# Nanobody replacements against a CXXX repeat peptide modification system protein

A proline lodged in a helix was the most distinctive residue of the site on this bacterial CXXX repeat peptide modification system protein. The surrounding surface was mostly helical, with many leucines and scattered charges. The binder was a 126-residue nanobody (VHH).

Target sequence: MKREKVGVVTKEEGEEILKLYERKLALKEILPSLNSGLLSDEQKNELYEKVLLDTGRTNSAFQLWWDKKSSKYNWKFVENGQWTIDFDTNEIFLVTN

Starting binder: QVQLVESGGGLVQAGGSLRLSCAVSGRTFGRLNSGWFRQAPGKEREFVATILKLYGLKLYADSVKGRFTISRDTAKNMVFLQMNSLKIEDTALYYCAVGWPYSRYLPYSEEAYEYWGQGTQVTVSS

All structures and binding effects were computer predictions, not measurements. Numbering ran sequentially along each chain, without an antibody scheme. Each mutant was made from, and compared with, the reference: the best design up to that point.

## 1. N33I

N33I, in the binder's CDR1, was inferior by the score. The asparagine had made no steady contact with the target, yet with isoleucine the complex could not be modelled reliably. The contacts did not explain this.

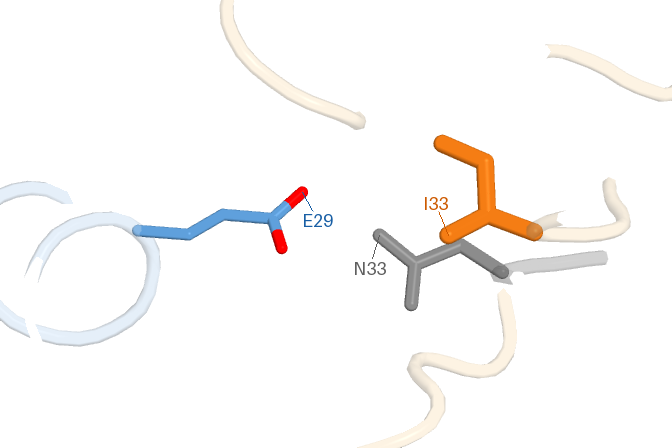
N33I near target E29, with the old side chain in gray, the new one in orange and target residues in blue. Only one of the repeated predictions is pictured each time, with dashes for its possible hydrogen bonds; a bond that most other predictions lack is treated as absent in the text.

## 2. R31W

The score placed the CDR1 mutant R31W below the reference. Arginine had formed a salt bridge with target E22, and the tryptophan mutant had no dependable pose. A bulky neutral ring presumably could not replace that charge pairing.

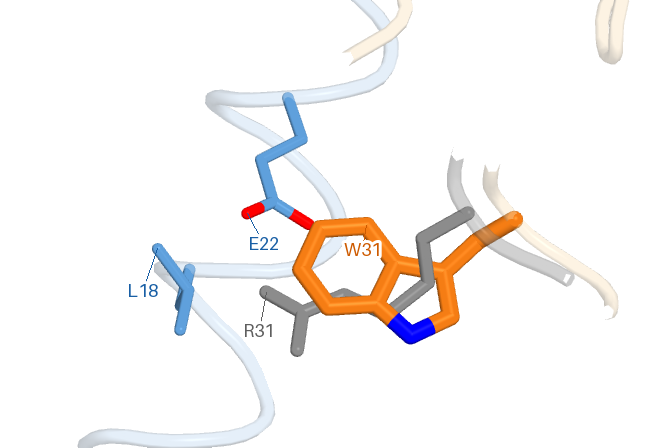
R31W beside target L18 and E22.

## 3. L57R

L57R, in CDR2, proved inferior. Leucine had rested against target I30 and L47, whereas arginine left the binder's placement uncertain. A charged group was probably ill suited to this nonpolar patch.

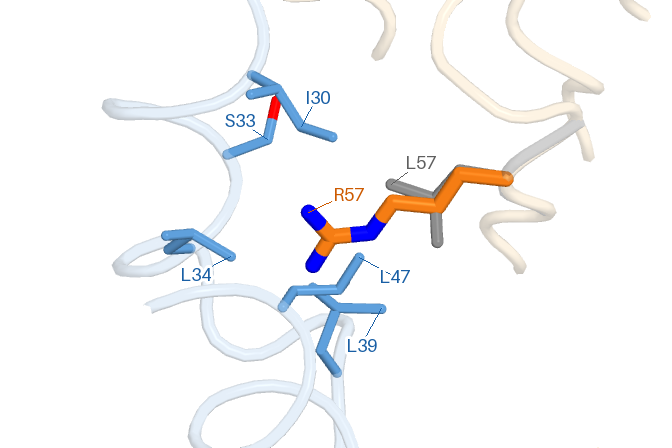
L57R laid onto the earlier design's pose, with target I30, S33, L34, L39 and L47.

## 4. R31Y

With R31Y in CDR1, the binder was inferior by the score. The salt bridge to target E22 was no longer possible, and no convincing pose emerged. Tyrosine can donate a hydrogen bond but, like tryptophan, lacks the positive charge that seemed to matter here.

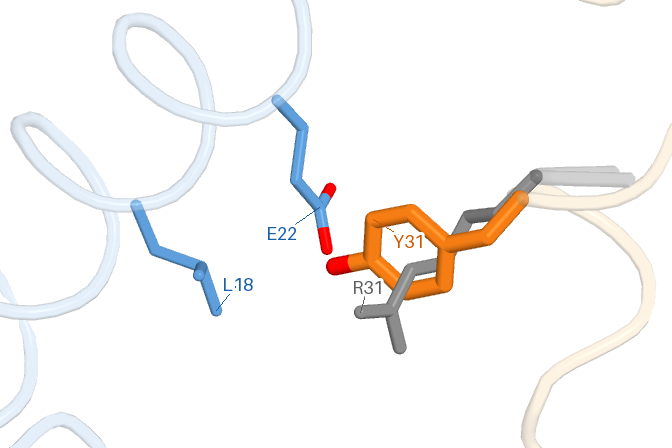
R31Y beside target L18 and E22.

## 5. Y55A

The CDR2 replacement Y55A gave an inferior mutant. Tyrosine had packed against target L27, L47, K50 and D54 and hydrogen-bonded to D54. Alanine yielded no reliable complex, probably because a methyl group could neither cover that surface nor donate the bond.

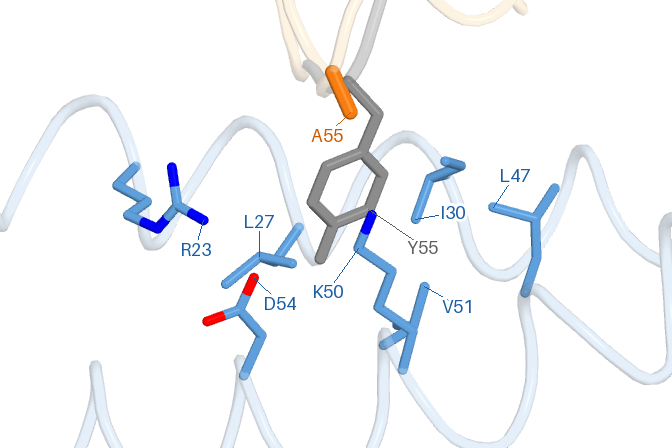
Y55A laid onto the earlier design's pose, with target L27, L47, K50, D54 and their neighbours.

## 6. L54G

By the score, L54G in CDR2 was inferior. Leucine had lain across target A26, L27 and I30, and with glycine the docking became uncertain. Removing the side chain probably cost hydrophobic packing and may also have loosened the loop.

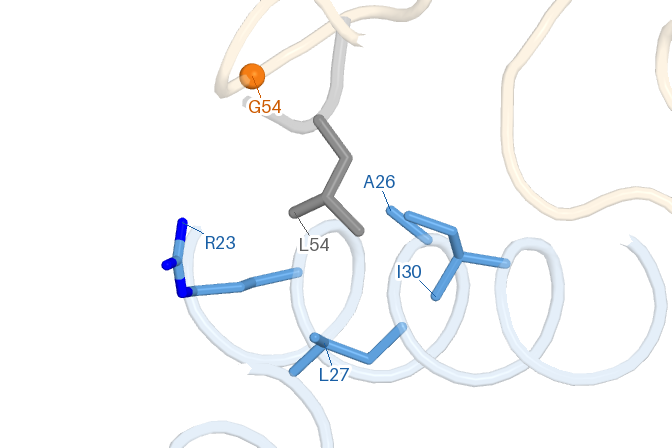
L54G laid onto the earlier design's pose, with target R23, A26, L27 and I30.

## 7. Y108N

Y108N, in CDR3, was superior by the score and became the reference. Tyrosine had touched target S36 and L38, while asparagine kept only L38. Binder L57 also lost its contact with target I30. A smaller polar residue may have sat more easily against this target loop, but the contacts alone did not account for the gain.

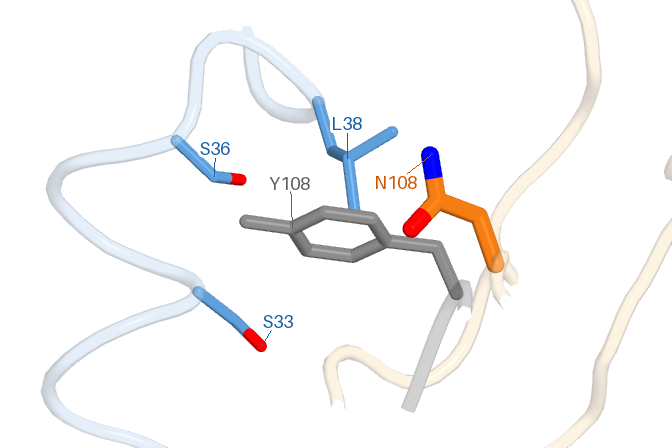
Y108N with target S33, S36 and L38.

## 8. R104P

The CDR3 mutant R104P was inferior to the reference. Arginine had only grazed target E29, yet the proline mutant could not be placed with confidence. Proline removes both the positive charge and the backbone NH and restricts the loop, and any of these could have contributed.

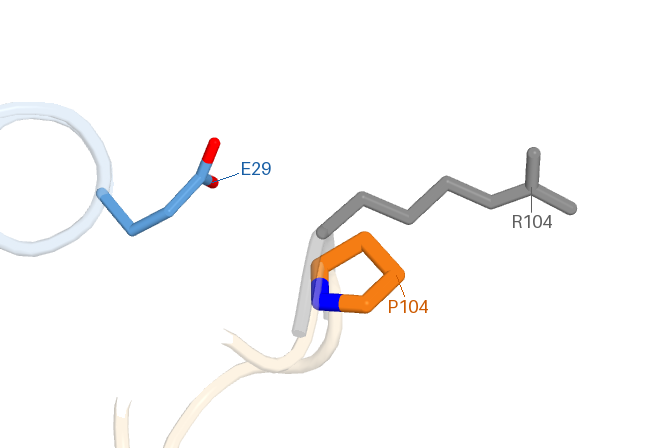
R104P near target E29.

## 9. P107V

The score rated P107V, in CDR3, superior, and it was carried forward alongside Y108N. Proline had packed against target S33. Valine kept that packing and added a backbone hydrogen bond to S33, plausibly because it has the amide NH that proline lacks. Binder framework residue F47 also gained contact with target L38.

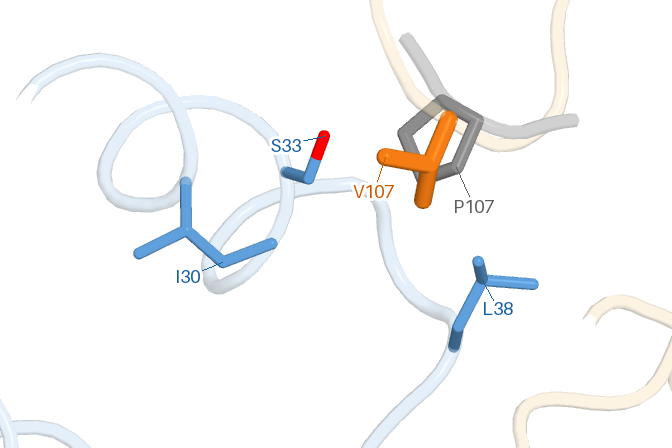
P107V with target I30, S33 and L38.

## 10. V107S

V107S, at the same CDR3 position, was far inferior by the score. Serine retained the backbone hydrogen bond to target S33 and added another, but lost valine's packing. The position therefore seemed to need a nonpolar side chain, as both proline and valine had provided, more than an extra polar bond.

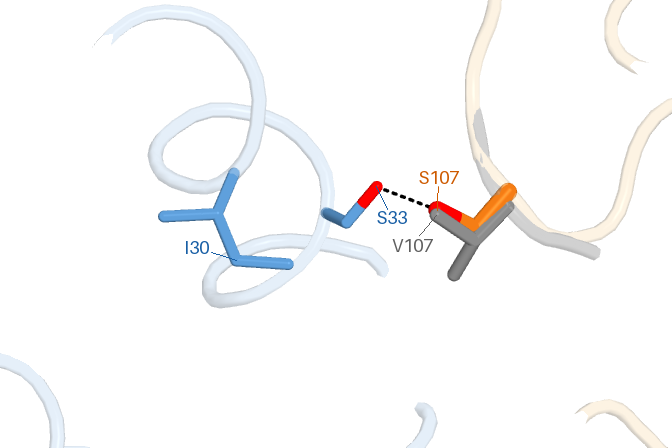
V107S with target I30 and S33.

## 11. Y55W

Y55W in CDR2 came out superior and joined P107V/Y108N in the reference. Tyrosine had been packing against target L47, K50 and D54. Tryptophan packed against L27, L47, K50 and V51 and preserved the hydrogen bond to D54, while binder L54 gained contact with target R23. The larger ring probably covered more nonpolar surface while still offering a donor, consistent with the setback from alanine.

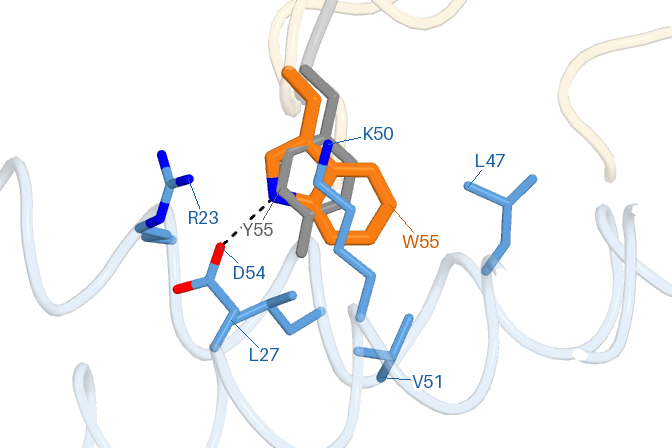
Y55W among target R23, L27, L47, K50, V51 and D54.

## 12. S103P

Making S103P in CDR3 left the binder inferior by the score. Serine had brushed target E29, and proline made no lasting contact. Elsewhere, binder L54 and P101 gained packing on target A26, and W55 on D54. However, binder F47 and K65 lost their contacts with target L38, and L52 lost I30. A stiffer loop may have shifted the whole binder.

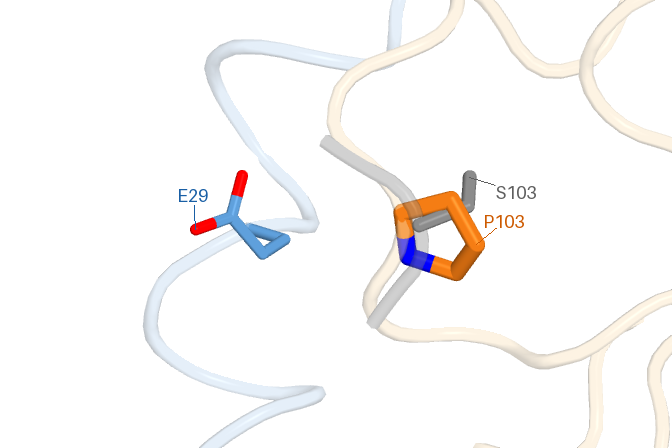
S103P near target E29.

## 13. S109Q

S109Q, in CDR3, was about level with the reference and was not kept. Neither serine nor glutamine touched the target consistently, which probably explained why this polar exchange mattered little.

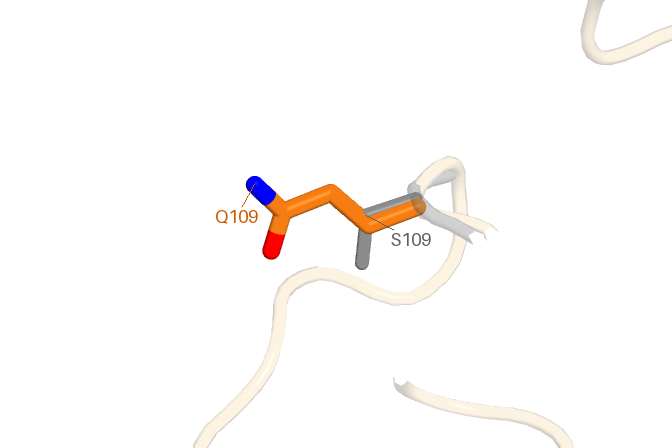
S109Q, with no target residue close enough to be drawn.

## 14. R104D

The score judged R104D in CDR3 inferior. In the current reference, arginine made a backbone hydrogen bond to target E29. Aspartate instead put a negative charge near that glutamate, where repulsion was likely. Together with the proline mutant, this suggested a preference for arginine beside E29.

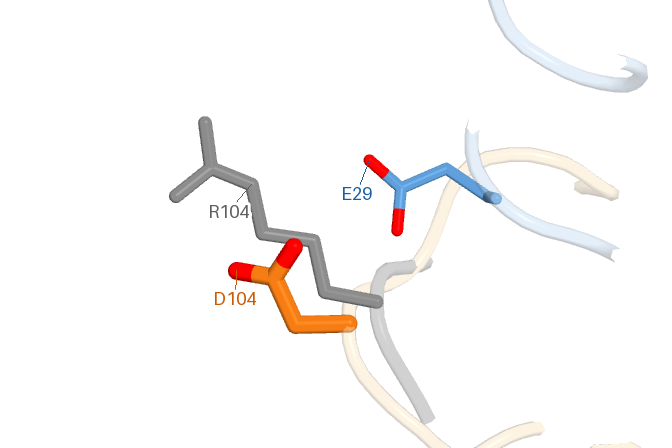
R104D near target E29.

## 15. R31N

R31N was an inferior replacement in CDR1. The salt bridge to target E22 gave way to a glancing contact. Binder L54, W55 and L59 gained packing, but L52, K65 and L106 lost their links to target I30, L38 and P32, respectively. Small or large, every neutral residue tried here had fallen short, pointing to the value of the charge.

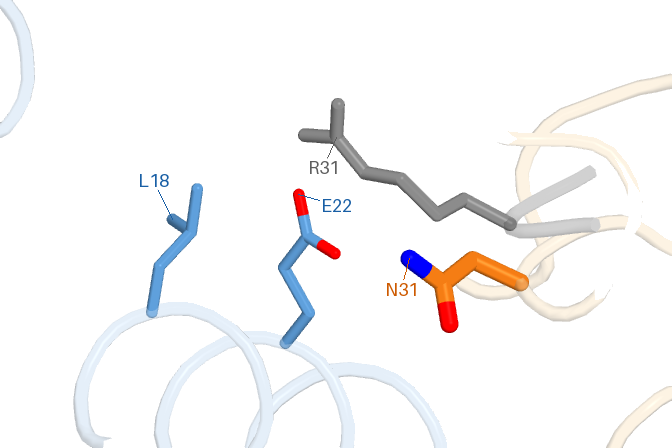
R31N beside target L18 and E22.

## 16. Y102H

Compared with the reference, the CDR3 mutant Y102H was inferior. Tyrosine had hydrogen-bonded to target E22 and packed against E22 and L25. Histidine kept only L25, probably being too short to reach the glutamate. Binder W55 and L106 gained contacts, while F47, L52 and K65 lost theirs.

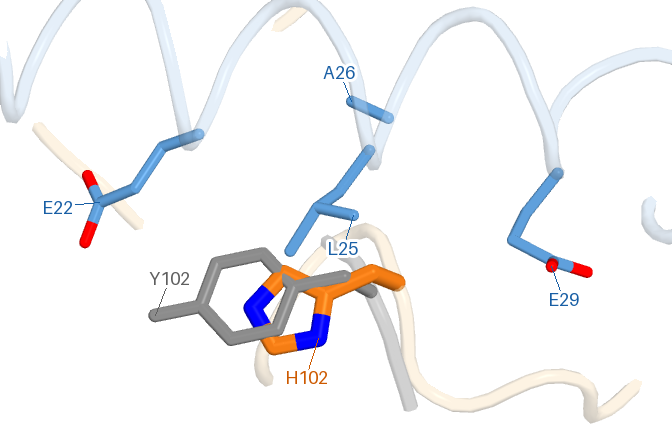
Y102H with target E22, L25, A26 and E29.

## 17. Y105E

Y105E, in CDR3, left the score essentially unchanged and was not adopted. Both residues merely skimmed target S33, so the side chain appeared to contribute little. Elsewhere, gains such as binder L54 and P101 against target A26 may have offset losses at target I30, P32 and L38.

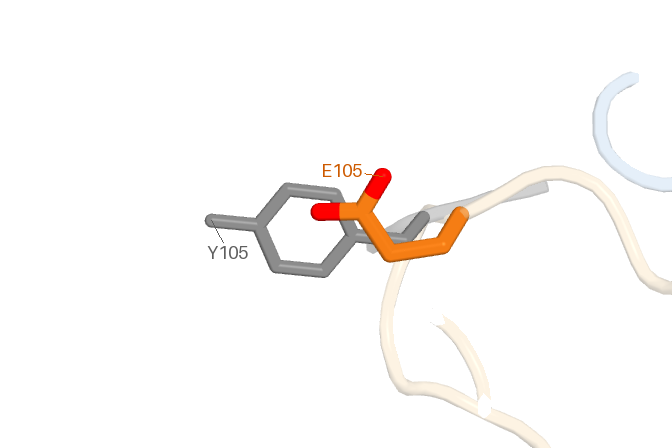
Y105E, with no target residue close enough to be drawn.

## The resulting design

The best design carried Y55W/P107V/Y108N. It was far superior to the starting binder by the score, and its predicted interface was moderately confident.

Final binder: QVQLVESGGGLVQAGGSLRLSCAVSGRTFGRLNSGWFRQAPGKEREFVATILKLWGLKLYADSVKGRFTISRDTAKNMVFLQMNSLKIEDTALYYCAVGWPYSRYLVNSEEAYEYWGQGTQVTVSS

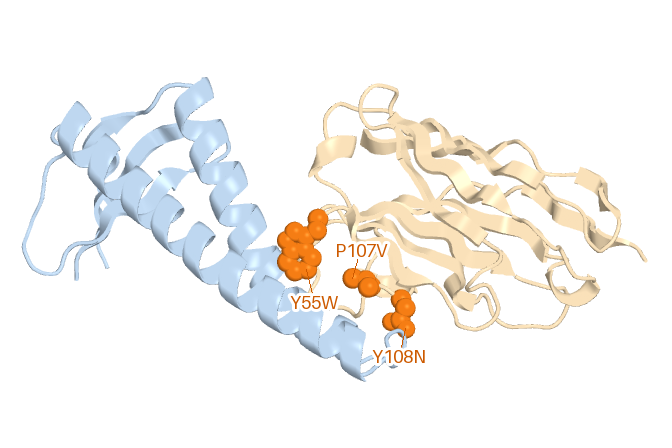
The whole final complex, with the target in pale blue, the binder in pale orange and the side chains that differ from the start as orange spheres.

## What the predictions favored for this target

The predictions favored a hydrophobic CDR2 against the target's helices, with leucines at binder positions 54 and 57. Position 55 did best with tryptophan, a large ring that spanned target L27, L47, K50 and V51 while hydrogen-bonding to D54.

The target's glutamates were best met by binder R31 and Y102 at E22, and by R104 at E29. Further along CDR3, valine at 107 supplied both packing and a backbone bond to target S33, and asparagine was preferred to tyrosine at 108, beside target L38. Binder F47, L52, L59, K65 and L106 completed the modelled interface but were never replaced. Positions 105 and 109 each tolerated the one replacement tried.

The predictions argued against neutral residues at binder position 31, stripping the side chain at 54 or 55, a charge at 57 and an acid facing target E29. They also disfavored isoleucine at 33, histidine at 102, proline at 103 or 104 and, most strongly, trading valine's packing at 107 for serine's extra hydrogen bond.